# Editing a minibinder against a Caudoviricetes virion structural protein

The target is a virion structural protein from Caudoviricetes.

Target sequence: MAERYQPDLTLDSNALVLALINHDNNLTLTDKEIVIRNIDVNTSADIIPKNTQAVVAKARKPNGKTVTVYYDRLSAGNVLDNYQPLLVSLDGSETDIQQIASVINGYCGTNLAGTDIQSATVTVDEMNLVSISEGSPAWLGTFIATLFTPTQSALSTDDDCVLMIGDDGVLTIEGDDDGSAS

Starting binder: EKEVYIKGNIDDDDDEDDAFEEFLRDMAENAAESGAKVIFLFYDKDDNLLKTISIEDGEIIEEEVKQ

Here is the predicted structure of the unmutated complex.
């Protein structure tokens, strides 16, 4: 059985970039040897089959001569596919979907920064299409997460019906058609 | 099998940094030791591709891109 390189997904995005560069280019560089900057989509993608480019300089002369190296960022959709459907419980204080990064990390064993996620409004109890920021150095793409609050079962089937249990919630039963065996 | 691409500028502003050339050589040698094909891409300051140099199994292939 051939062993395959797997990046340590618990590394932060900047450390992930170094790992991806090393992997895709058969290198063993360290953050003591180089500085990495100007990460962007590959502008030579018709020639170079990688999705990302980065400018690399020696750490000793960070403003000196540089080269551009190429690597593939991690597809969030592909990496997180084994965890779909992502049913993510929130504490209710979140106002921007960037804040779910830490919860995703706990579920999936990743280390996304909030800045890896494109800012958007949190929609509770619905599927959210979560986009990776264009500026994310190690990630790209989108994934789906369904976000819930921890206040038991705020089940909403329309605007006027709420079934809630726990944290002083309202216990009501609405629309008694018995279609609610979910 | 694996292809490693390194982009550099064809620029005469090399002032003293033999260490930079050594850095490039180290990167290429490191990649090549793993059996990778190494492809250097040389651009001008306006980001036009001028030349490629490919190294595979000790064979060097140089191609100039006409503009």
């Amino acid at each position: 059985m051939a062993e395959r390189y797997q990046p340590d997904l618990t590394l932060d995005s900047n450390a992930l970039v170094l790992a991806l560069i090393n992997h895709d280019n058969n290198l063993t560089l360290t953050d003591k040897e180089i500085v990495i900057r100007n990460i962007d989509v590959n502008t030579s993608a018709d020639i170079i089959p990688k999705n990302t480019q980065a400018v690399v300089a020696k750490a000793r002369k960070p403003n000196g001569k540089t080269v551009t190296v190429y690597y593939d960022r991690l597809s969030a959709g592909n990496v997180l596919d084994n965890y779909q459907p992502l049913l993510v419980s929130l504490d209710g204080s979140e106002t921007d979907i960037q804040q779910i990064a830490s919860v995703i990390n706990g579920y999936c064993g990743t280390n996304l920064a909030g800045t890896d996620i494109q800012s958007a409004t949190v929609t509770v109890d619905e599927m959210n299409l979560v986009s990776i920021s264009e500026g994310s150095p190690a990630w790209l793409g989108t994934f789906i997460a369904t976000l819930f609050t921890p206040t038991q079962s705020a089940l909403s089937t329309d605007d006027d019906c709420v079934l809630m249990i726990g944290d002083d919630g309202v216990l009501t039963i609405e629309g008694d058609d018995d279609g609610s065996a979910s | 099998e694996k292809e490693v691409y390194i982009k550099g500028n064809i620029d005469d502003d090399d002032d003293e940094d033999d260490a930079f050339e050594e850095f490039l050589r180290d990167m290429a040698e490191n990649a090549a030791e793993s059996g990778a094909k190494v492809i250097f891409l040389f651009y001008d300051k306006d980001d036009n591709l001028l030349k490629t140099i490919s190294i595979e199994d000790g064979e060097i292939i140089e191609e100039e891109v006409k503009q």

All structures and binding changes here are computed by a model that judges predicted interfaces; none is measured.

## Candidate 1: K7->F

Binder K7, in the first strand, becomes aromatic. The starting design, our current lead, has no reliable placement on the target, so its residues have no contacts to report. The binder with K7->F is a weaker predicted hit than the current lead. It also lacks a dependable pose, leaving no structural explanation.

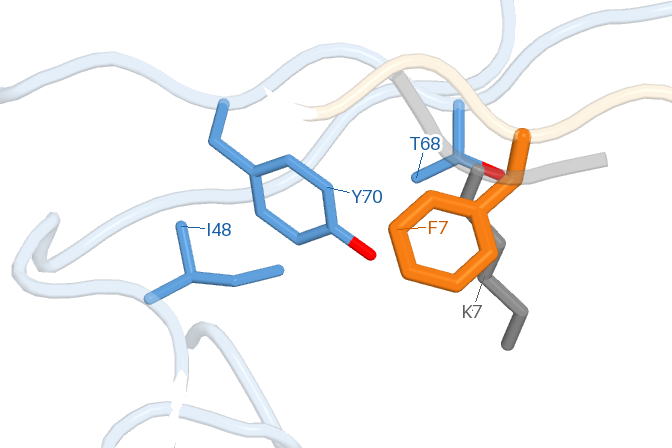
K7->F near target I48, T68 and Y70, with the old side chain in gray, the new one in orange and target residues in blue. Dashes in these pictures mark polar contacts in a single prediction; the text follows the consensus of the predictions, so the two can differ.

## Candidate 2: K7->I/S34->H

Binder K7 becomes a branched hydrophobe, and S34 in the helix gains an imidazole ring. Relative to the current lead, this pair is predicted to bind worse. The placement stays uncertain. Neither hydrophobic replacement for K7 has helped, though S34->H could share the blame here.

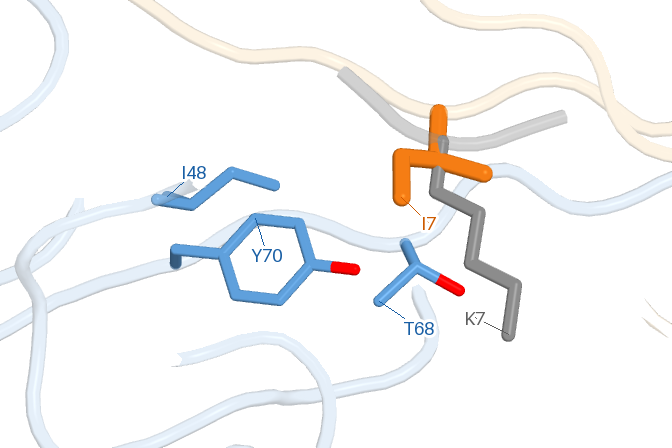
K7->I near target I48, T68 and Y70.

## Candidate 3: F20->E/F23->W

In the binder's helix, one phenylalanine turns acidic and another becomes a larger aromatic. With F20->E/F23->W installed, the binder is expected to be about equivalent to the current lead. No convincing pose appears, so I can't tell whether the edits are inert or cancel out. Neither is kept.

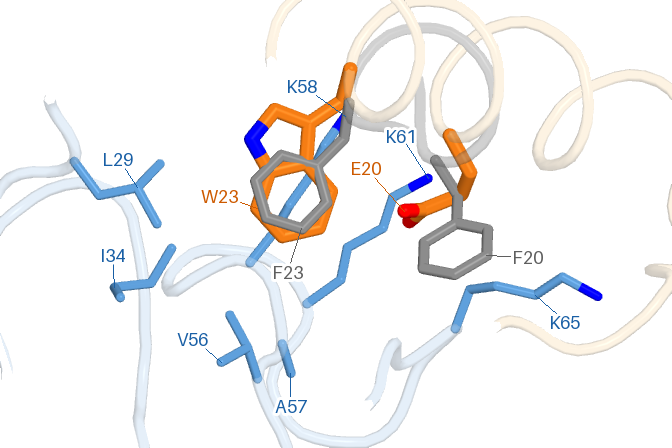
F20->E/F23->W near target I34, V56, K58, K61 and K65.

## Candidate 4: V4->Y/S34->D

This puts a bulky ring in the binder's first strand and a negative charge on its helix. Scoring V4->Y/S34->D against the target places its predicted binding below the current lead. The model still can't settle on a placement, so contacts offer no reason.

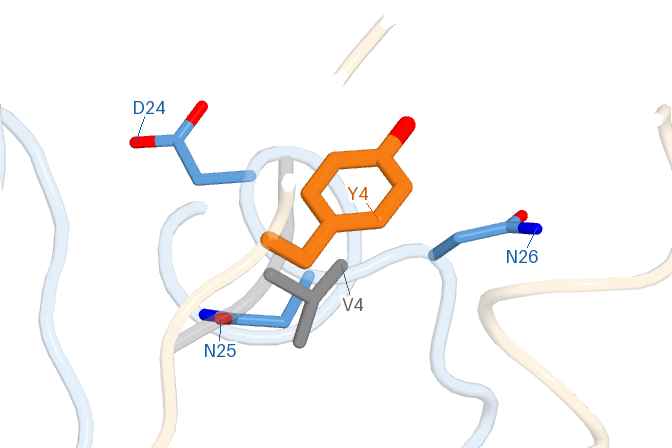
V4->Y near target D24, N25 and N26.

## Candidate 5: V4->S/Y5->W

Neighbors in the binder's first strand change together, V4 becoming small and polar while Y5 gets a larger ring system. For V4->S/Y5->W, computed binding is lower than the current lead's. Serine favors strands less than valine does, but with the pose unresolved, that is only a possible cause.

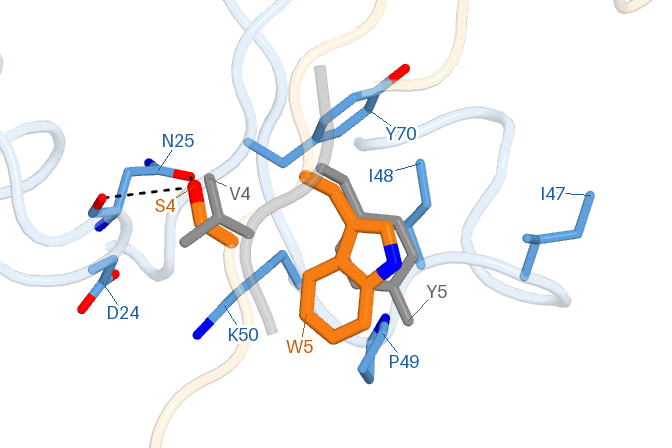
V4->S/Y5->W near target N25, I48, P49 and Y70.

## Candidate 6: Y5->V/D13->T

Binder Y5 loses its ring, and loop residue D13 loses its charge. The binder with Y5->V/D13->T is a weaker hit in the model. Again there is no trustworthy interface to inspect, and the starting design remains the current lead.

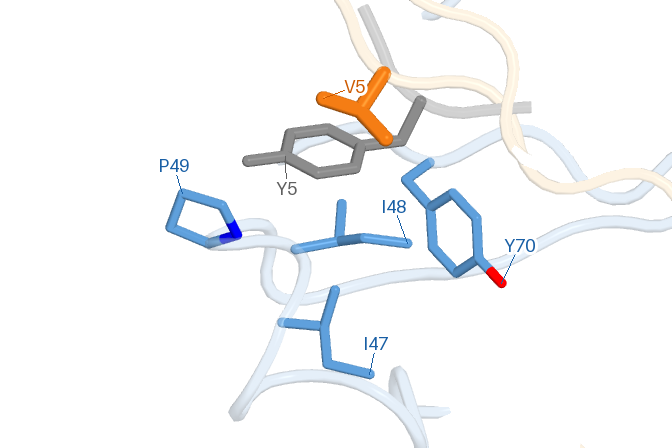
Y5->V near target I47, I48, P49 and Y70.

## Candidate 7: I6->F/F23->W

Binder I6 in the first strand and F23 in the helix, neither with known contacts, both grow. Relative to the current lead, I6->F/F23->W is predicted to bind far better, and both edits carry forward.

A well-defined pose now emerges. Binder F6 rests against target L27, V67 and V69, while W23 only grazes target L29, E33 and K58. A broad, nonpolar phenyl ring plausibly suits that hydrophobic patch. F6 looks like the anchor, but I6->F is never tested alone, and W23's earlier appearance came with F20->E, so the credit belongs to the pair.

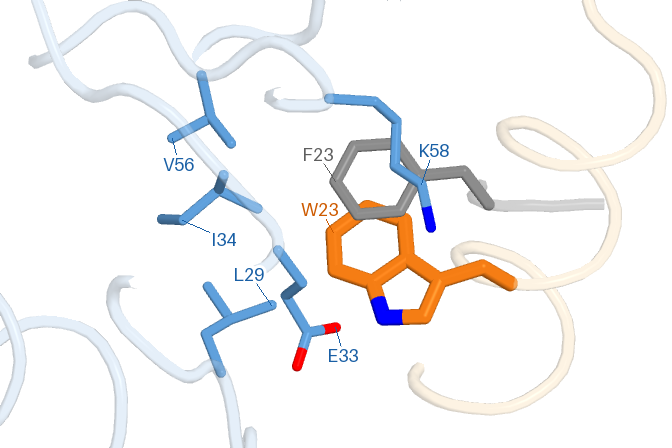
F23->W near target L29, E33, I34, V56 and K58.

## Candidate 8: N30->Q/S34->R

Both binder helix residues get longer. N30 has no consistent target contact, and S34 just brushes target N26. With N30->Q/S34->R installed, the binder is predicted to be superior, and it becomes the current lead.

Binder Q30 lies against target L27 and hydrogen-bonds to target T28, including its backbone. R34 packs against target N26 and hydrogen-bonds to it through the binder's backbone. Longer polar side chains probably reach this loop more easily, with glutamine's amide well suited to its exposed polar groups. This candidate can't separate their contributions.

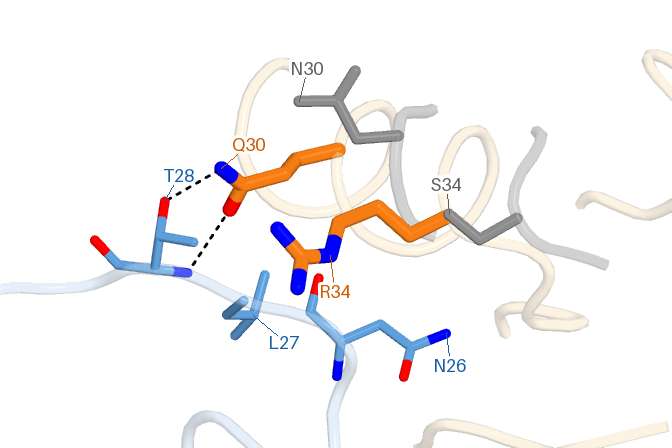
N30->Q/S34->R near target N26, L27 and T28.

## Candidate 9: M27->L/R34->N

In the binder's helix, M27 sits against target L27 and L29, and R34 engages target N26. Scoring places the predicted binding of M27->L/R34->N about level with the current lead, which stays.

The new leucine keeps methionine's partners, while N34 loses the hydrogen bond and only skims target N26. Unless the edits offset each other, arginine's contacts are dispensable, hinting that Q30 supplied more of the previous gain.

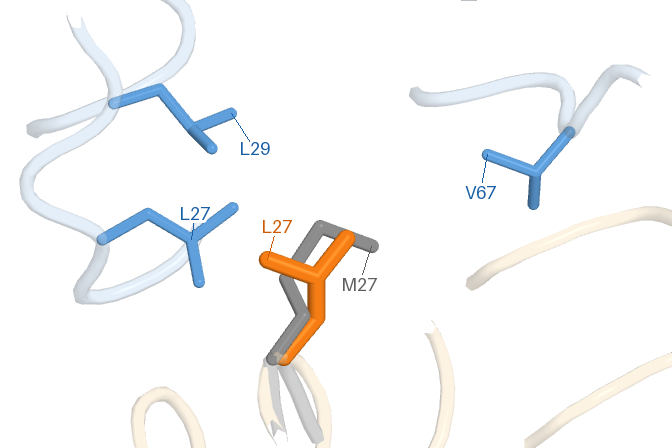
M27->L near target L27, L29 and V67.

## Candidate 10: F6->L/A36->L

Binder F6 covers target L27, V67 and V69, and loop residue A36 lightly touches target N26. For F6->L/A36->L, predicted binding is far lower than the current lead's.

The reliable pose disappears. Leucine, like the original isoleucine, may be too small or the wrong shape for the patch that phenylalanine covers. A larger residue at binder position 36 could also crowd the target's loop, so the case for F6 is suggestive but unproven.

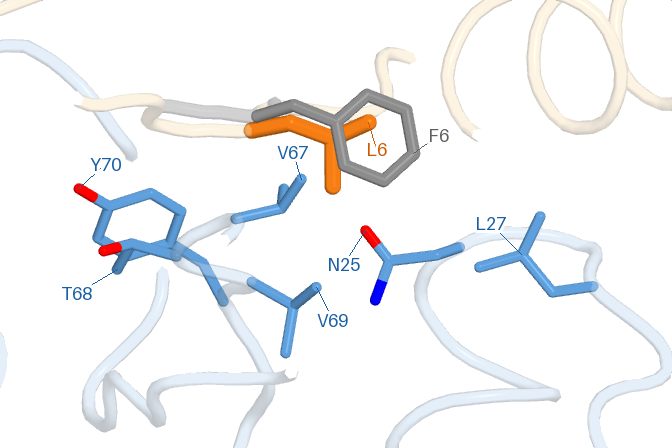
F6->L near target L27, V67 and V69.

## Candidate 11: Y5->H/F20->W

Binder Y5 lies against target I48, P49 and Y70, while F20 in the helix contacts target K58, K65, T66 and V67. The binder with Y5->H/F20->W is a much weaker predicted hit than the current lead.

H5 retains only target I48. W20 keeps target K65 and T66 and hydrogen-bonds to the T66 backbone, but loses K58 and V67. Binder F6 picks up target N25, while the salt bridges from binder D17 to target K61 and binder E21 to target K65 vanish. Histidine likely covers the nonpolar surface less well, and tryptophan may disturb the fit along the lysine-bearing loop. Either could drive the drop.

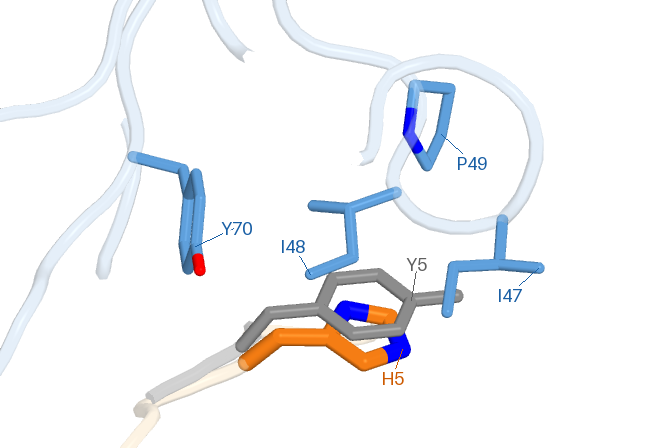
Y5->H near target I47, I48, P49 and Y70.

## Candidate 12: V4->T/L41->P

Binder V4 packs against target N25, and L41, in the second strand, against target I48. Relative to the current lead, V4->T/L41->P is expected to bind far worse.

T4 still meets target N25, but P41 has no lasting contact. Binder K2 also loses its packing with target D24 and its hydrogen bonds to target N26 and the H23 backbone. Proline lacks the backbone NH used in strand pairing, so I suspect a distorted binder sheet, though threonine's added polarity can't be ruled out.

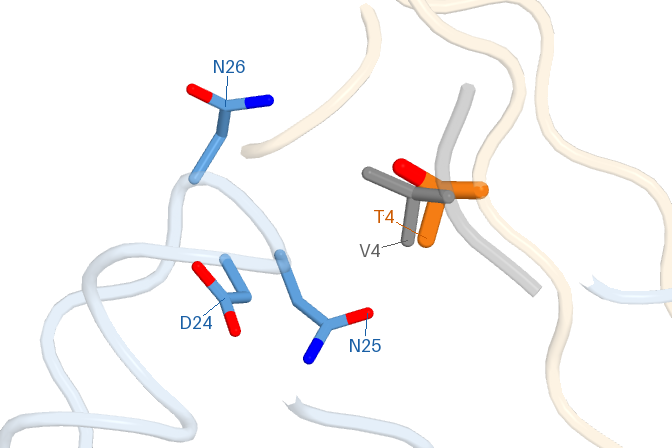
V4->T near target D24, N25 and N26.

## Candidate 13: G8->V

Binder G8, in the first strand, has no side chain and no regular contact with the target. With G8->V installed, the binder is superior in the model and takes over as the current lead.

V8 itself only grazes target V67. However, binder W23 now packs against target V56 and V67, while binder F20 loses target K58 and binder E21 loses its salt bridge to target K65. This lone edit earns the credit, but its effect may be indirect: valine favors strands and could stiffen this one, helping W23 settle onto hydrophobic surface.

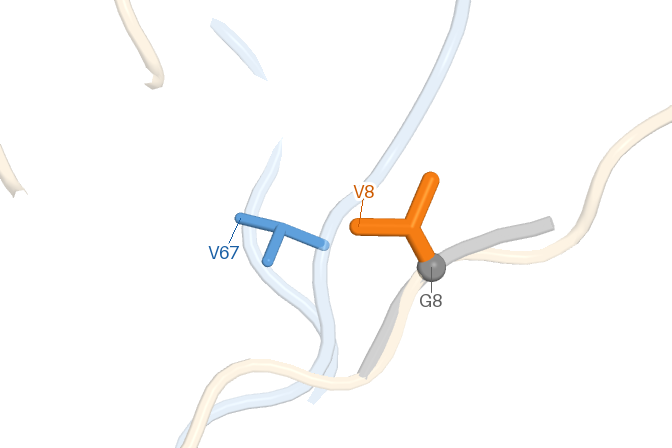
G8->V near target V67.

## Candidate 14: F20->L/M27->L

In the binder's helix, F20 now contacts target K65 and T66, and M27 contacts target L27 and L29. Scoring puts the predicted binding of F20->L/M27->L roughly level with the current lead, so neither edit is kept.

Binder L20 retains only target K65, and binder L27 keeps target L27 while trading L29 for V67. Binder D11 gains a salt bridge to target K65, W23 adds target A57, and A31's backbone hydrogen-bonds to target N26. Meanwhile, binder D17 loses target K61, W23 loses target I34, and L24 loses target V67. These exchanges seem to balance.

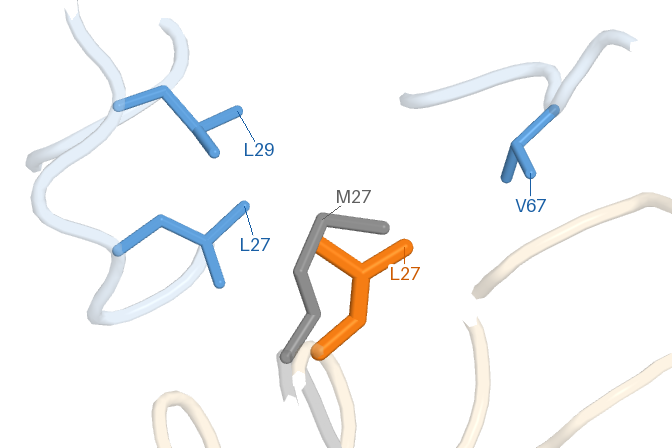
M27->L near target L27, L29 and V67.

## Candidate 15: N9->E/I60->V

Binder N9 in the first strand and I60 in the fourth both lack persistent target contacts. For N9->E/I60->V, computed binding holds about steady, and the current lead stays. Neither replacement engages the target, which probably explains the indifference. Binder W23 adds target A57 without evident benefit.

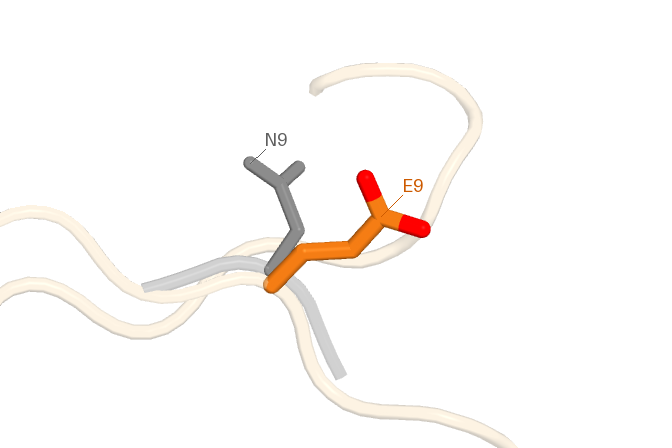
N9->E, with no target residue close enough to be drawn.

## Candidate 16: D13->A/A31->S

Binder D13 is a loop residue with no stable target contact, while A31 in the helix lightly brushes target N25, N26 and L27. The binder with D13->A/A31->S is a weaker predicted hit than the current lead.

A13 stays out of contact, S31 hydrogen-bonds to the target N25 backbone, and binder W23 adds target A57. Those gains don't explain the decline. Serine may cost helix stability or be unfavorable to bury, or D13 may support the binder's loop.

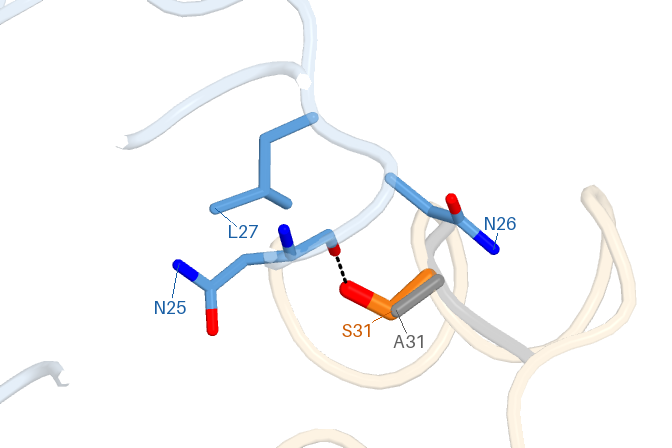
A31->S near target N25, N26 and L27.

## Candidate 17: A19->D

Binder A19, in the helix, makes only glancing contact with target K58. Relative to the current lead, A19->D is predicted to bind about the same and isn't kept.

D19 forms a salt bridge with target K61, and binder W23 again adds target A57. The charges are complementary, but an exposed ion pair competes with water and may yield little net benefit.

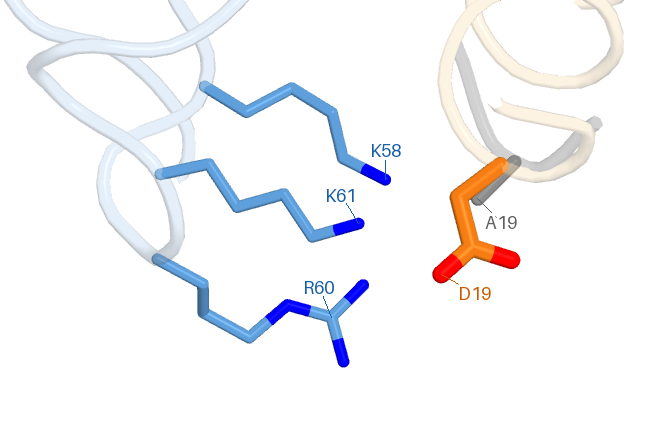
A19->D near target K58, R60 and K61.

## What this target wants from a binder

The best design overall is candidate 13, carrying I6->F/G8->V/F23->W/N30->Q/S34->R. It has a confidently modelled interface and is predicted to bind far better than the start.

Final binder: EKEVYFKVNIDDDDDEDDAFEEWLRDMAEQAAERGAKVIFLFYDKDDNLLKTISIEDGEIIEEEVKQ

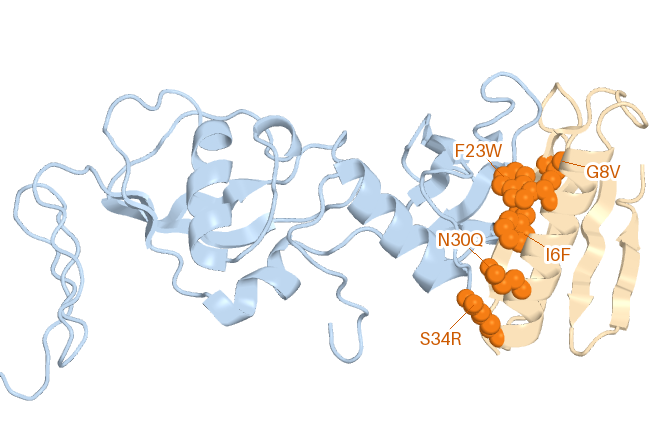
The final complex, with the target in pale blue, the binder in pale orange and side chains that differ from the start as orange spheres.

The predictions favor a hydrophobic center built from the binder's first strand and helix. Binder F6 covers target L27, V67 and V69, and W23 meets target I34, V56, K58 and V67, so large aromatics are the best-supported choices there. Binder L24 and M27 extend the nonpolar surface, and Y5 and L41 meet target I48, with Y5 also covering P49 and Y70. Leucine appears tolerated at binder positions 20 and 27.

Along the strand, the predictions favor valine over glycine at binder position 8, and retaining V4, against target N25, and K7, which pairs backbone to backbone with target T68 and packs against T68 and Y70.

Polar groups suit the rim. Binder Q30 hydrogen-bonds to target T28, K2 and R34 engage target N26, and D17 pairs with target K61. Arginine at binder position 34 appears replaceable by asparagine.

The predictions argue against shrinking the rings at binder positions 5 and 6 or putting proline in the second strand, although those warnings all come from paired edits. They also give little reason to chase extra polar contacts: neither the candidate with S31's hydrogen bond nor the one with D19's salt bridge improves computed binding.